Client: How does a small helical protein grip a site where greasy side chains lie among polar and charged ones? The target is a DUF6876 domain-containing protein from Chroococcidiopsis.

Target sequence: MNDCQTTELTRELLAQFRGTTLFYPHPSQHFLCTEGVCYLVEKSSAQWLLDAIASYQPFLRKDPYLRHCQHWQLTVDIDRSAKLMCAKGFINAAVVEKIERTDFPLSELELYLVDGILQLSTEYCCT

Starting minibinder: QPPFTREDLEEYAELFIEVLKANGVDPSSDKFYDNFSEYLIRFIYQVRIGKEDADEVVKKMIAAQ

A model of the two together, with the target as the first chain:
């Protein structure tokens, strides 16, 4: 689409990823990543985000629901501090990690880890 | 390392189930069923990328139970 035009990550570029036929393993062995997640990591230098998500997996898998479906959210405040959260229901969080500083280019990012596949919110089909 | 296709994932899932059965494990048991995706991902990584023997990977998984 516009890959040769810019190196900057935008929500519009991420929205182009609607599903994938290719999956890439994460070194932690906890999940596979979609093409969209790999694009995200490359464009935003966000390997740390995947590594952080991976670090919580032994803990999160103790919950019967979270072992199958996790909703992750990264929010970045104006002062460049950030918060990484994994939802537990619609009003609670199983993980809340404060990040002192990040240069992540978006103010908000949602990821879903579903049956071992980490994917963008636009790749997740919730019907 | 090359990516996996959907067909690759299906093939590895079938192989994992076959090797589990060969080692006396019922793939539908609560322990493996409830954690199937986790074990499958680890199996794929260790067999395809780590080039480990599928039977040995499964035996290690069973022993860790």
């Amino acid at each position: 689409m516009n890959d040769c035009q810019t190196t900057e990550l935008t929500r519009e570029l991420l929205a182009q990823f609607r599903g994938t036929t290719l999956f890439y393993p994460h070194p932690s062995q906890h999940f596979l990543c979609t093409e969209g997640v790999c694009y995200l990591v490359e464009k935003s230098s966000a390997q740390w985000l995947l590594d952080a998500i991976a670090s919580y997996q032994p803990f999160l898998r103790k919950d019967p629901y979270l072992r199958h479906c996790q909703h992750w959210q990264l929010t970045v405040d104006i002062d460049r501090s950030a918060k990484l959260m994994c939802a537990k229901g619609f009003i609670n969080a199983a993980v809340v990690e404060k990040i002192e500083r990040t240069d992540f280019p978006l103010s908000e990012l949602e990821l879903y880890l579903v049956d071992g596949i980490l994917q963008l919110s636009t790749e997740y089909c919730c019907t | 390392q090359p990516p996996f296709t959907r067909e690759d994932l299906e093939e590895y899932a079938e192989l994992f189930i076959e090797v589990l059965k060969a080692n006396g494990v019922d793939p539908s048991s609560d322990k493996f069923y409830d954690n199937f995706s986790e074990y499958l991902i680890r199996f794929i990584y260790q067999v395809r990328i780590g080039k480990e023997d599928a039977d040995e990977v499964v035996k290690k998984m069973i022993a860790a139970q």

Consultant: It has to cover nonpolar surface without stranding charges away from water. Here the target presents Phe23, Pro25, Phe31 and Leu32 alongside Gln29, Arg61 and Arg67. All the structures and binding outcomes we discuss are computed, not measured. Each mutant carries one swap in the binder and is compared with the parent sequence, the best design so far.

Client: Loop residue Asn35 grazes target Arg67. How does Asn35Ser look for binding?

Consultant: Unremarkable, with predicted binding about unchanged. Serine makes the same glancing contact, though binder Gln46 loses its hydrogen bond to target Gln29. The parent sequence stays.

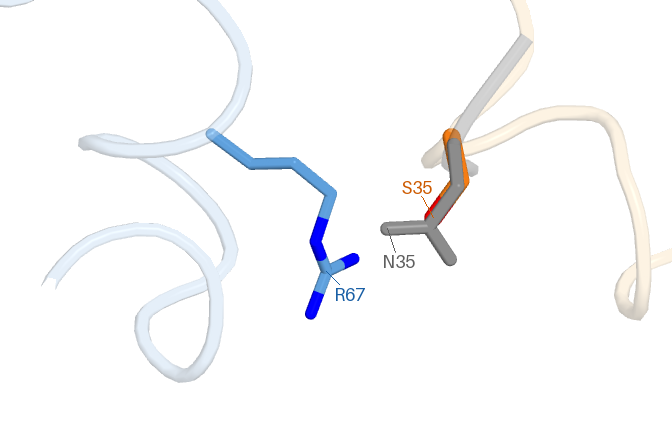
Asn35Ser near target Arg67, with the old side chain gray, the new one orange and target residues blue. Only one of the repeated predictions is pictured each time, with dashes for its possible hydrogen bonds; the text follows the consensus of the predictions, so the two can differ.

Client: Ile49, in the third helix, rests on target Pro25. Is Ile49Pro tolerated?

Consultant: Yes, with predicted affinity much the same. Proline makes no steady contact, and binder Arg6 loses a backbone hydrogen bond to target Thr21. Both interactions seem dispensable, but the swap isn't kept.

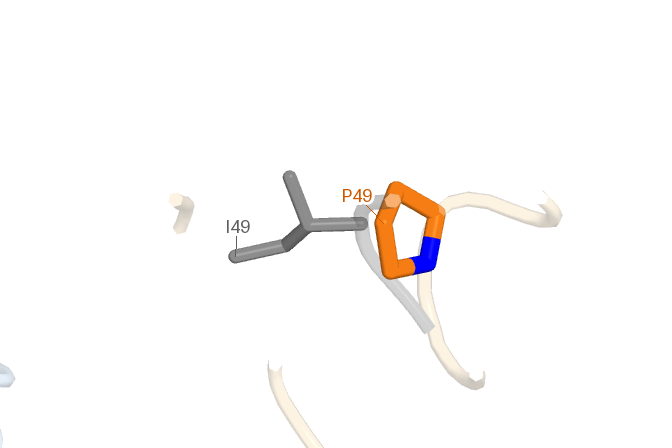
Ile49Pro, with the old binder laid onto the new pose and no target residue close enough to draw.

Client: Tyr45, on that helix, lies against target Pro25, Pro27 and Gln29. Is Tyr45Asn an improvement?

Consultant: No, it's a predicted step backward, with no reliable binding arrangement. A small polar amide is probably a poor cover for the nonpolar proline rings.

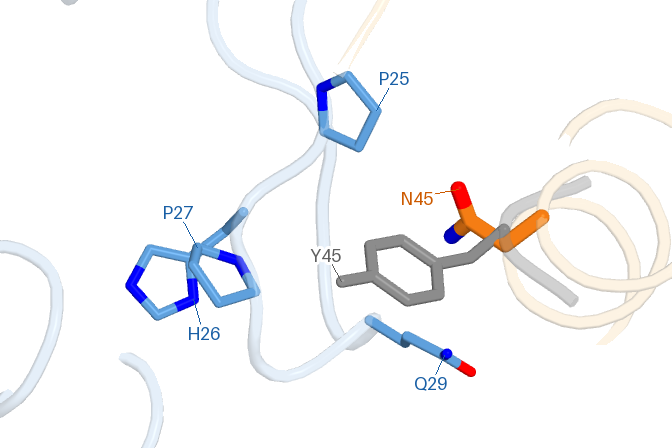
Tyr45Asn beside target Pro25, His26, Pro27 and Gln29.

Client: Ile41, a turn earlier, packs against target Phe31 and Leu32. Quick check on Ile41Lys: gain, loss or wash?

Consultant: A predicted loss, and the binder's placement becomes uncertain. Burying lysine's charge against two hydrophobic residues would probably cost it favorable contact with water.

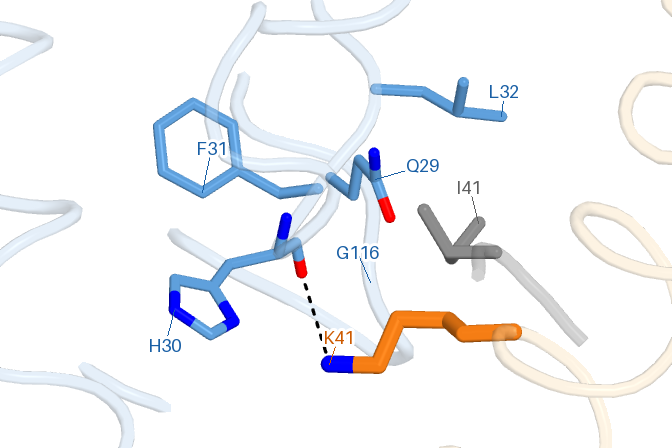
Ile41Lys near target Phe31 and Leu32.

Client: Back to Tyr45, over the target's prolines and Gln29. What is the expected outcome of Tyr45Val?

Consultant: Probably unchanged binding, so we keep tyrosine. Valine touches only target Gln29. Since it manages where asparagine doesn't, nonpolar character may matter more than an aromatic ring.

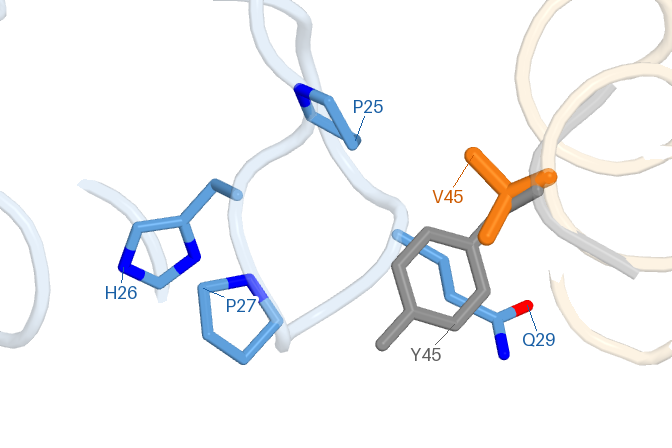
Tyr45Val beside target Pro25, Pro27 and Gln29.

Client: For that same tyrosine, explain briefly how Tyr45Arg affects binding.

Consultant: It erodes predicted binding, leaving no dependable pose. Arginine is long enough to reach the target's prolines, but they offer its charge no partner, which fits a preference for nonpolar side chains.

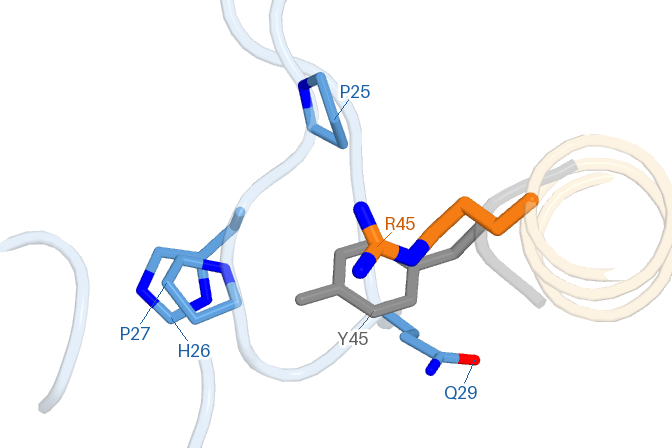
Tyr45Arg beside target Pro25, Pro27 and Gln29.

Client: Pro3, in the opening loop, sits on target Leu22 and Tyr24. How does Pro3Ala look?

Consultant: Predicted binding is about level. Alanine keeps both contacts, so the ring seems unnecessary. Binder Phe4 gains packing on target Phe23, while binder Arg42 approaches the like-charged target Arg61. Proline stays.

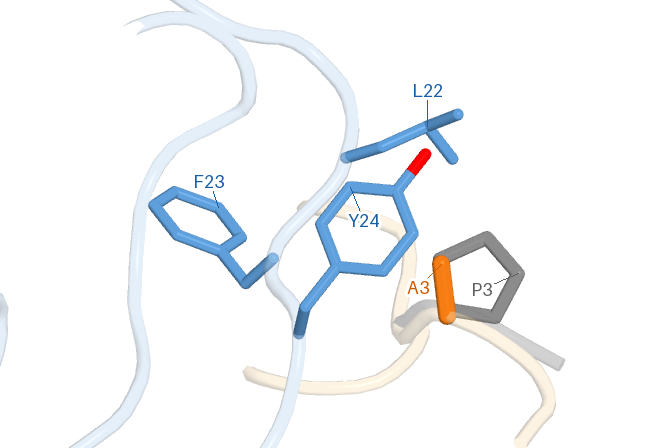
Pro3Ala against target Leu22, Phe23 and Tyr24.

Client: Arg42, in the third helix, only brushes target Gln29. Is Arg42Lys tolerated?

Consultant: Yes, with no real change in predicted affinity. Lysine sits near target Arg61, positive beside positive. Trading one long, charged side chain for another apparently matters little, and we keep arginine.

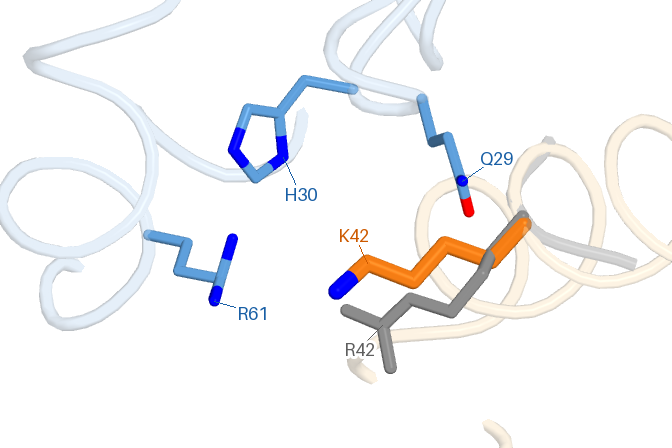
Arg42Lys near target Gln29, His30 and Arg61.

Client: Leu9, in the first helix, meets target Phe23 and Leu32. Does Leu9Phe improve on the parent sequence?

Consultant: No, predicted binding falls back, and no convincing complex emerges. Phenylalanine is still hydrophobic, so its larger, rigid ring is the likely problem.

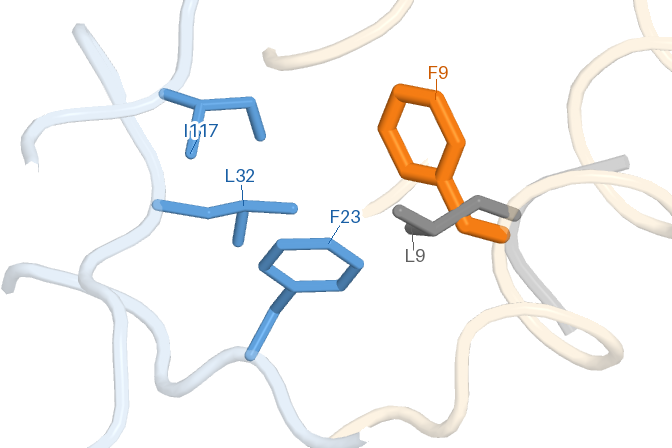
Leu9Phe near target Phe23, Leu32 and Ile117.

Client: Return to Ile41, on target Phe31 and Leu32. Ile41Ala: gain, loss or wash?

Consultant: A predicted gain, and this mutant becomes the parent sequence. Alanine keeps the contact with target Phe31. Binder Glu38 now packs against and hydrogen-bonds to target His30, and binder Phe4 picks up target Phe23, although binder residues 4, 9 and 41 all lose target Leu32. A smaller nonpolar group may let the helix settle more comfortably.

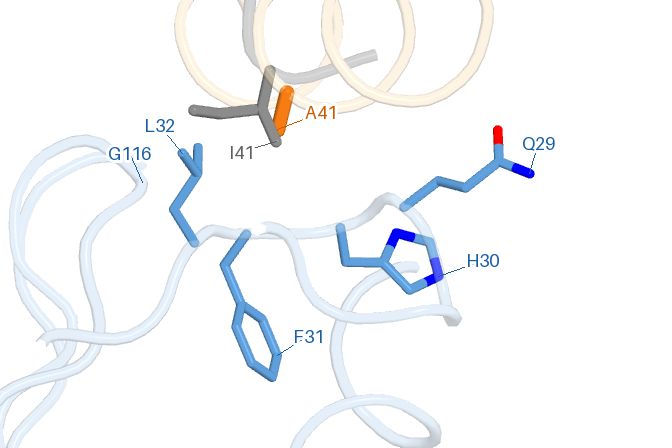
Ile41Ala near target His30, Phe31 and Leu32.

Client: Loop residue Phe4 forms a backbone hydrogen bond with target Phe23 and packs on it and Pro25. What should we expect from Phe4Trp?

Consultant: Probably much weaker binding, with no trustworthy pose. The bulkier indole may crowd the target and pull the paired backbones apart.

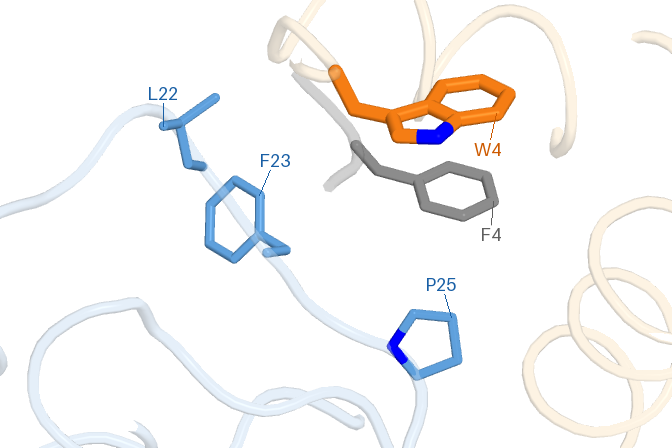
Phe4Trp laid onto the earlier design's pose, near target Leu22, Phe23 and Pro25.

Client: Asp34, in the second helix, leans on target Arg67. What does Asp34Arg do to binding?

Consultant: It erodes predicted binding severely, and the binder finds no clear placement. Reversing the charge beside the target's arginine probably turns attraction into repulsion.

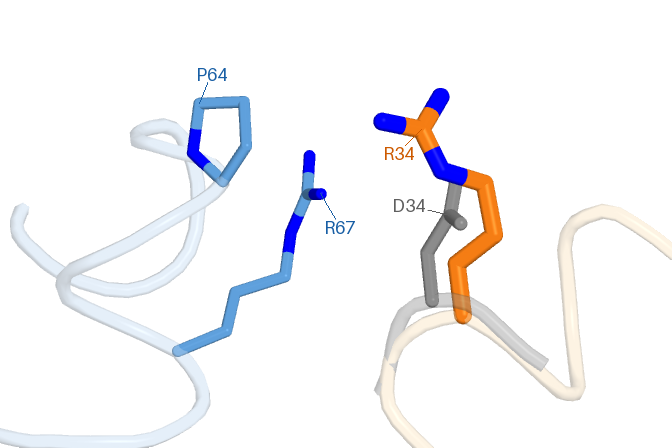
Asp34Arg laid onto the earlier design's pose, near target Pro64 and Arg67.

Client: Back to Phe4, against target Phe23 and Pro25. How does Phe4Val look?

Consultant: Very promising: predicted binding improves greatly, making this the new parent sequence. Valine keeps the backbone bond and both packing partners, and adds target Leu32. Its compact, branched shape suits an extended backbone and probably fits a space that tryptophan overfills.

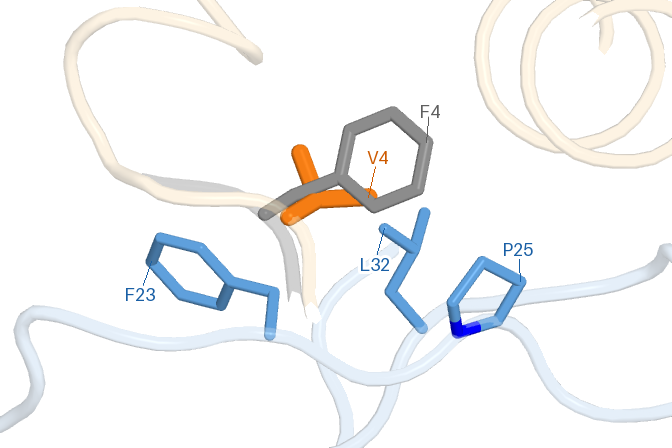
Phe4Val against target Phe23, Pro25 and Leu32.

Client: Ala41 touches target Phe31. Is Ala41Glu tolerated?

Consultant: No, predicted affinity drops sharply, with no credible pose. Both charges now fare badly here, suggesting a tight, nonpolar spot. The nearby target Asp115 could also repel glutamate.

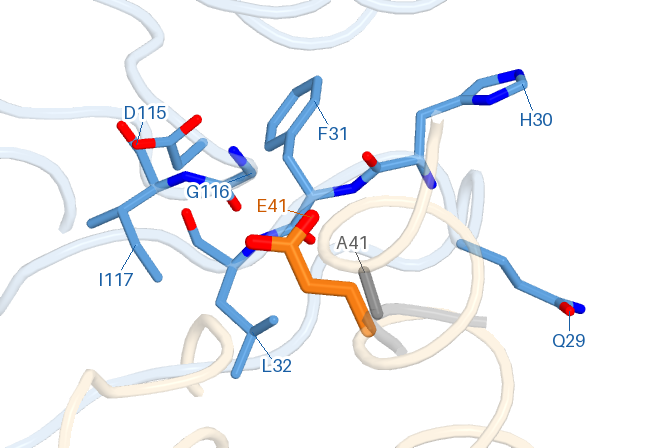
Ala41Glu laid onto the earlier design's pose, near target Phe31, Leu32 and Asp115.

Client: Arg42 now packs on target Gln29 and sits close to target Arg61. Is Arg42Leu an improvement?

Consultant: No, it's a large predicted step backward, and the pose becomes uncertain. The contacts don't explain it, since a like-charge pairing is removed. Given that lysine was tolerated earlier, this position may need a long side chain with a polar tip.

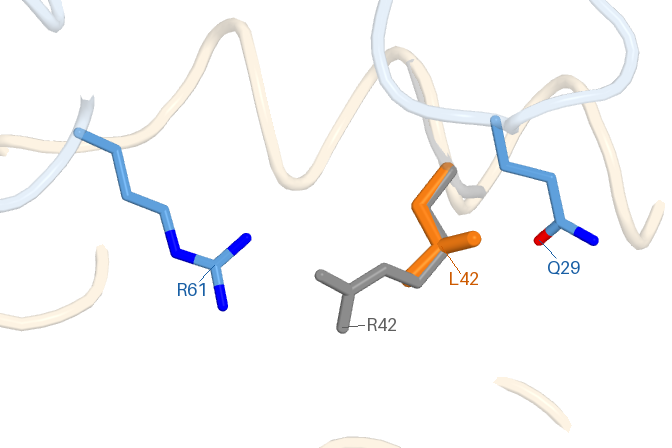
Arg42Leu laid onto the earlier design's pose, near target Gln29 and Arg61.

Client: Ser37, in the third helix, presses on target Asp115. Ser37Gly: gain, loss or wash?

Consultant: A predicted gain, and it's carried forward. Glycine just skims target Asp115 and Gly116. Binder Asp34 regains a backbone hydrogen bond with target His68, and binder Ala41 reaches target Leu32 as binder Val4 leaves it. Removing the side chain may give the helix room against this target loop.

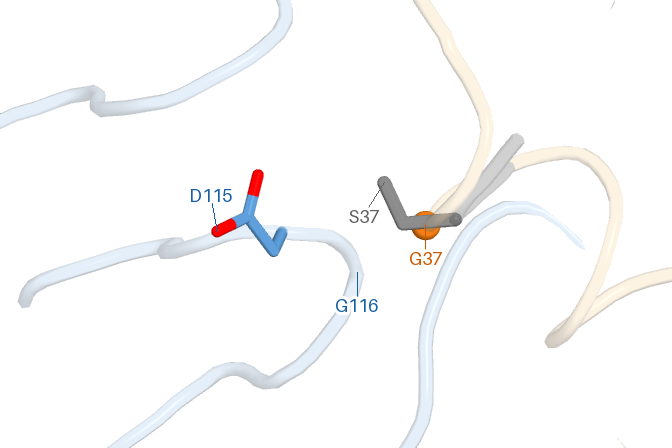
Ser37Gly near target Asp115 and Gly116.

Client: Which design comes out best overall?

Consultant: That last mutant, combining Phe4Val, Ser37Gly and Ile41Ala. Its predicted binding is far better than the starting design's, and its interface is modelled with confidence.

Final sequence: QPPVTREDLEEYAELFIEVLKANGVDPSSDKFYDNFGEYLARFIYQVRIGKEDADEVVKKMIAAQ

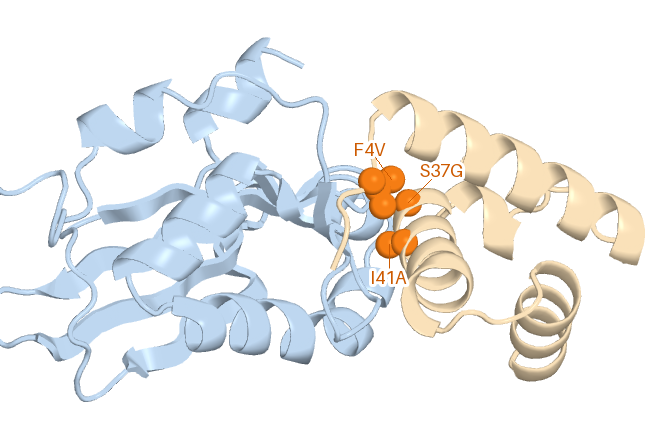
The final complex, with the target pale blue, the binder pale orange and side chains that differ from the start as orange spheres.

Client: So what does this target want from a binder?

Consultant: The predictions favor a close fit with compact side chains. Binder Val4 and Arg6 pair their backbones with target Phe23 and Thr21, while binder Leu9 packs on Phe23. Along the third helix, glycine is favored at 37 and alanine at 41, the latter facing target Phe31 and Leu32. Position 45 prefers a largely nonpolar group, tyrosine or valine, beside the target's proline-containing loop.

Around that core, the modelled complex has salt bridges from binder Asp34 to target Arg67 and from binder Glu38 to target Arg61, though Glu38 was never swapped. Position 42 does best with arginine or lysine, while 3, 35 and 49 each tolerate the swap tried. The predictions argue against larger rings at 4 and 9, arginine at 34, either charge at 41, leucine at 42, and asparagine or arginine at 45.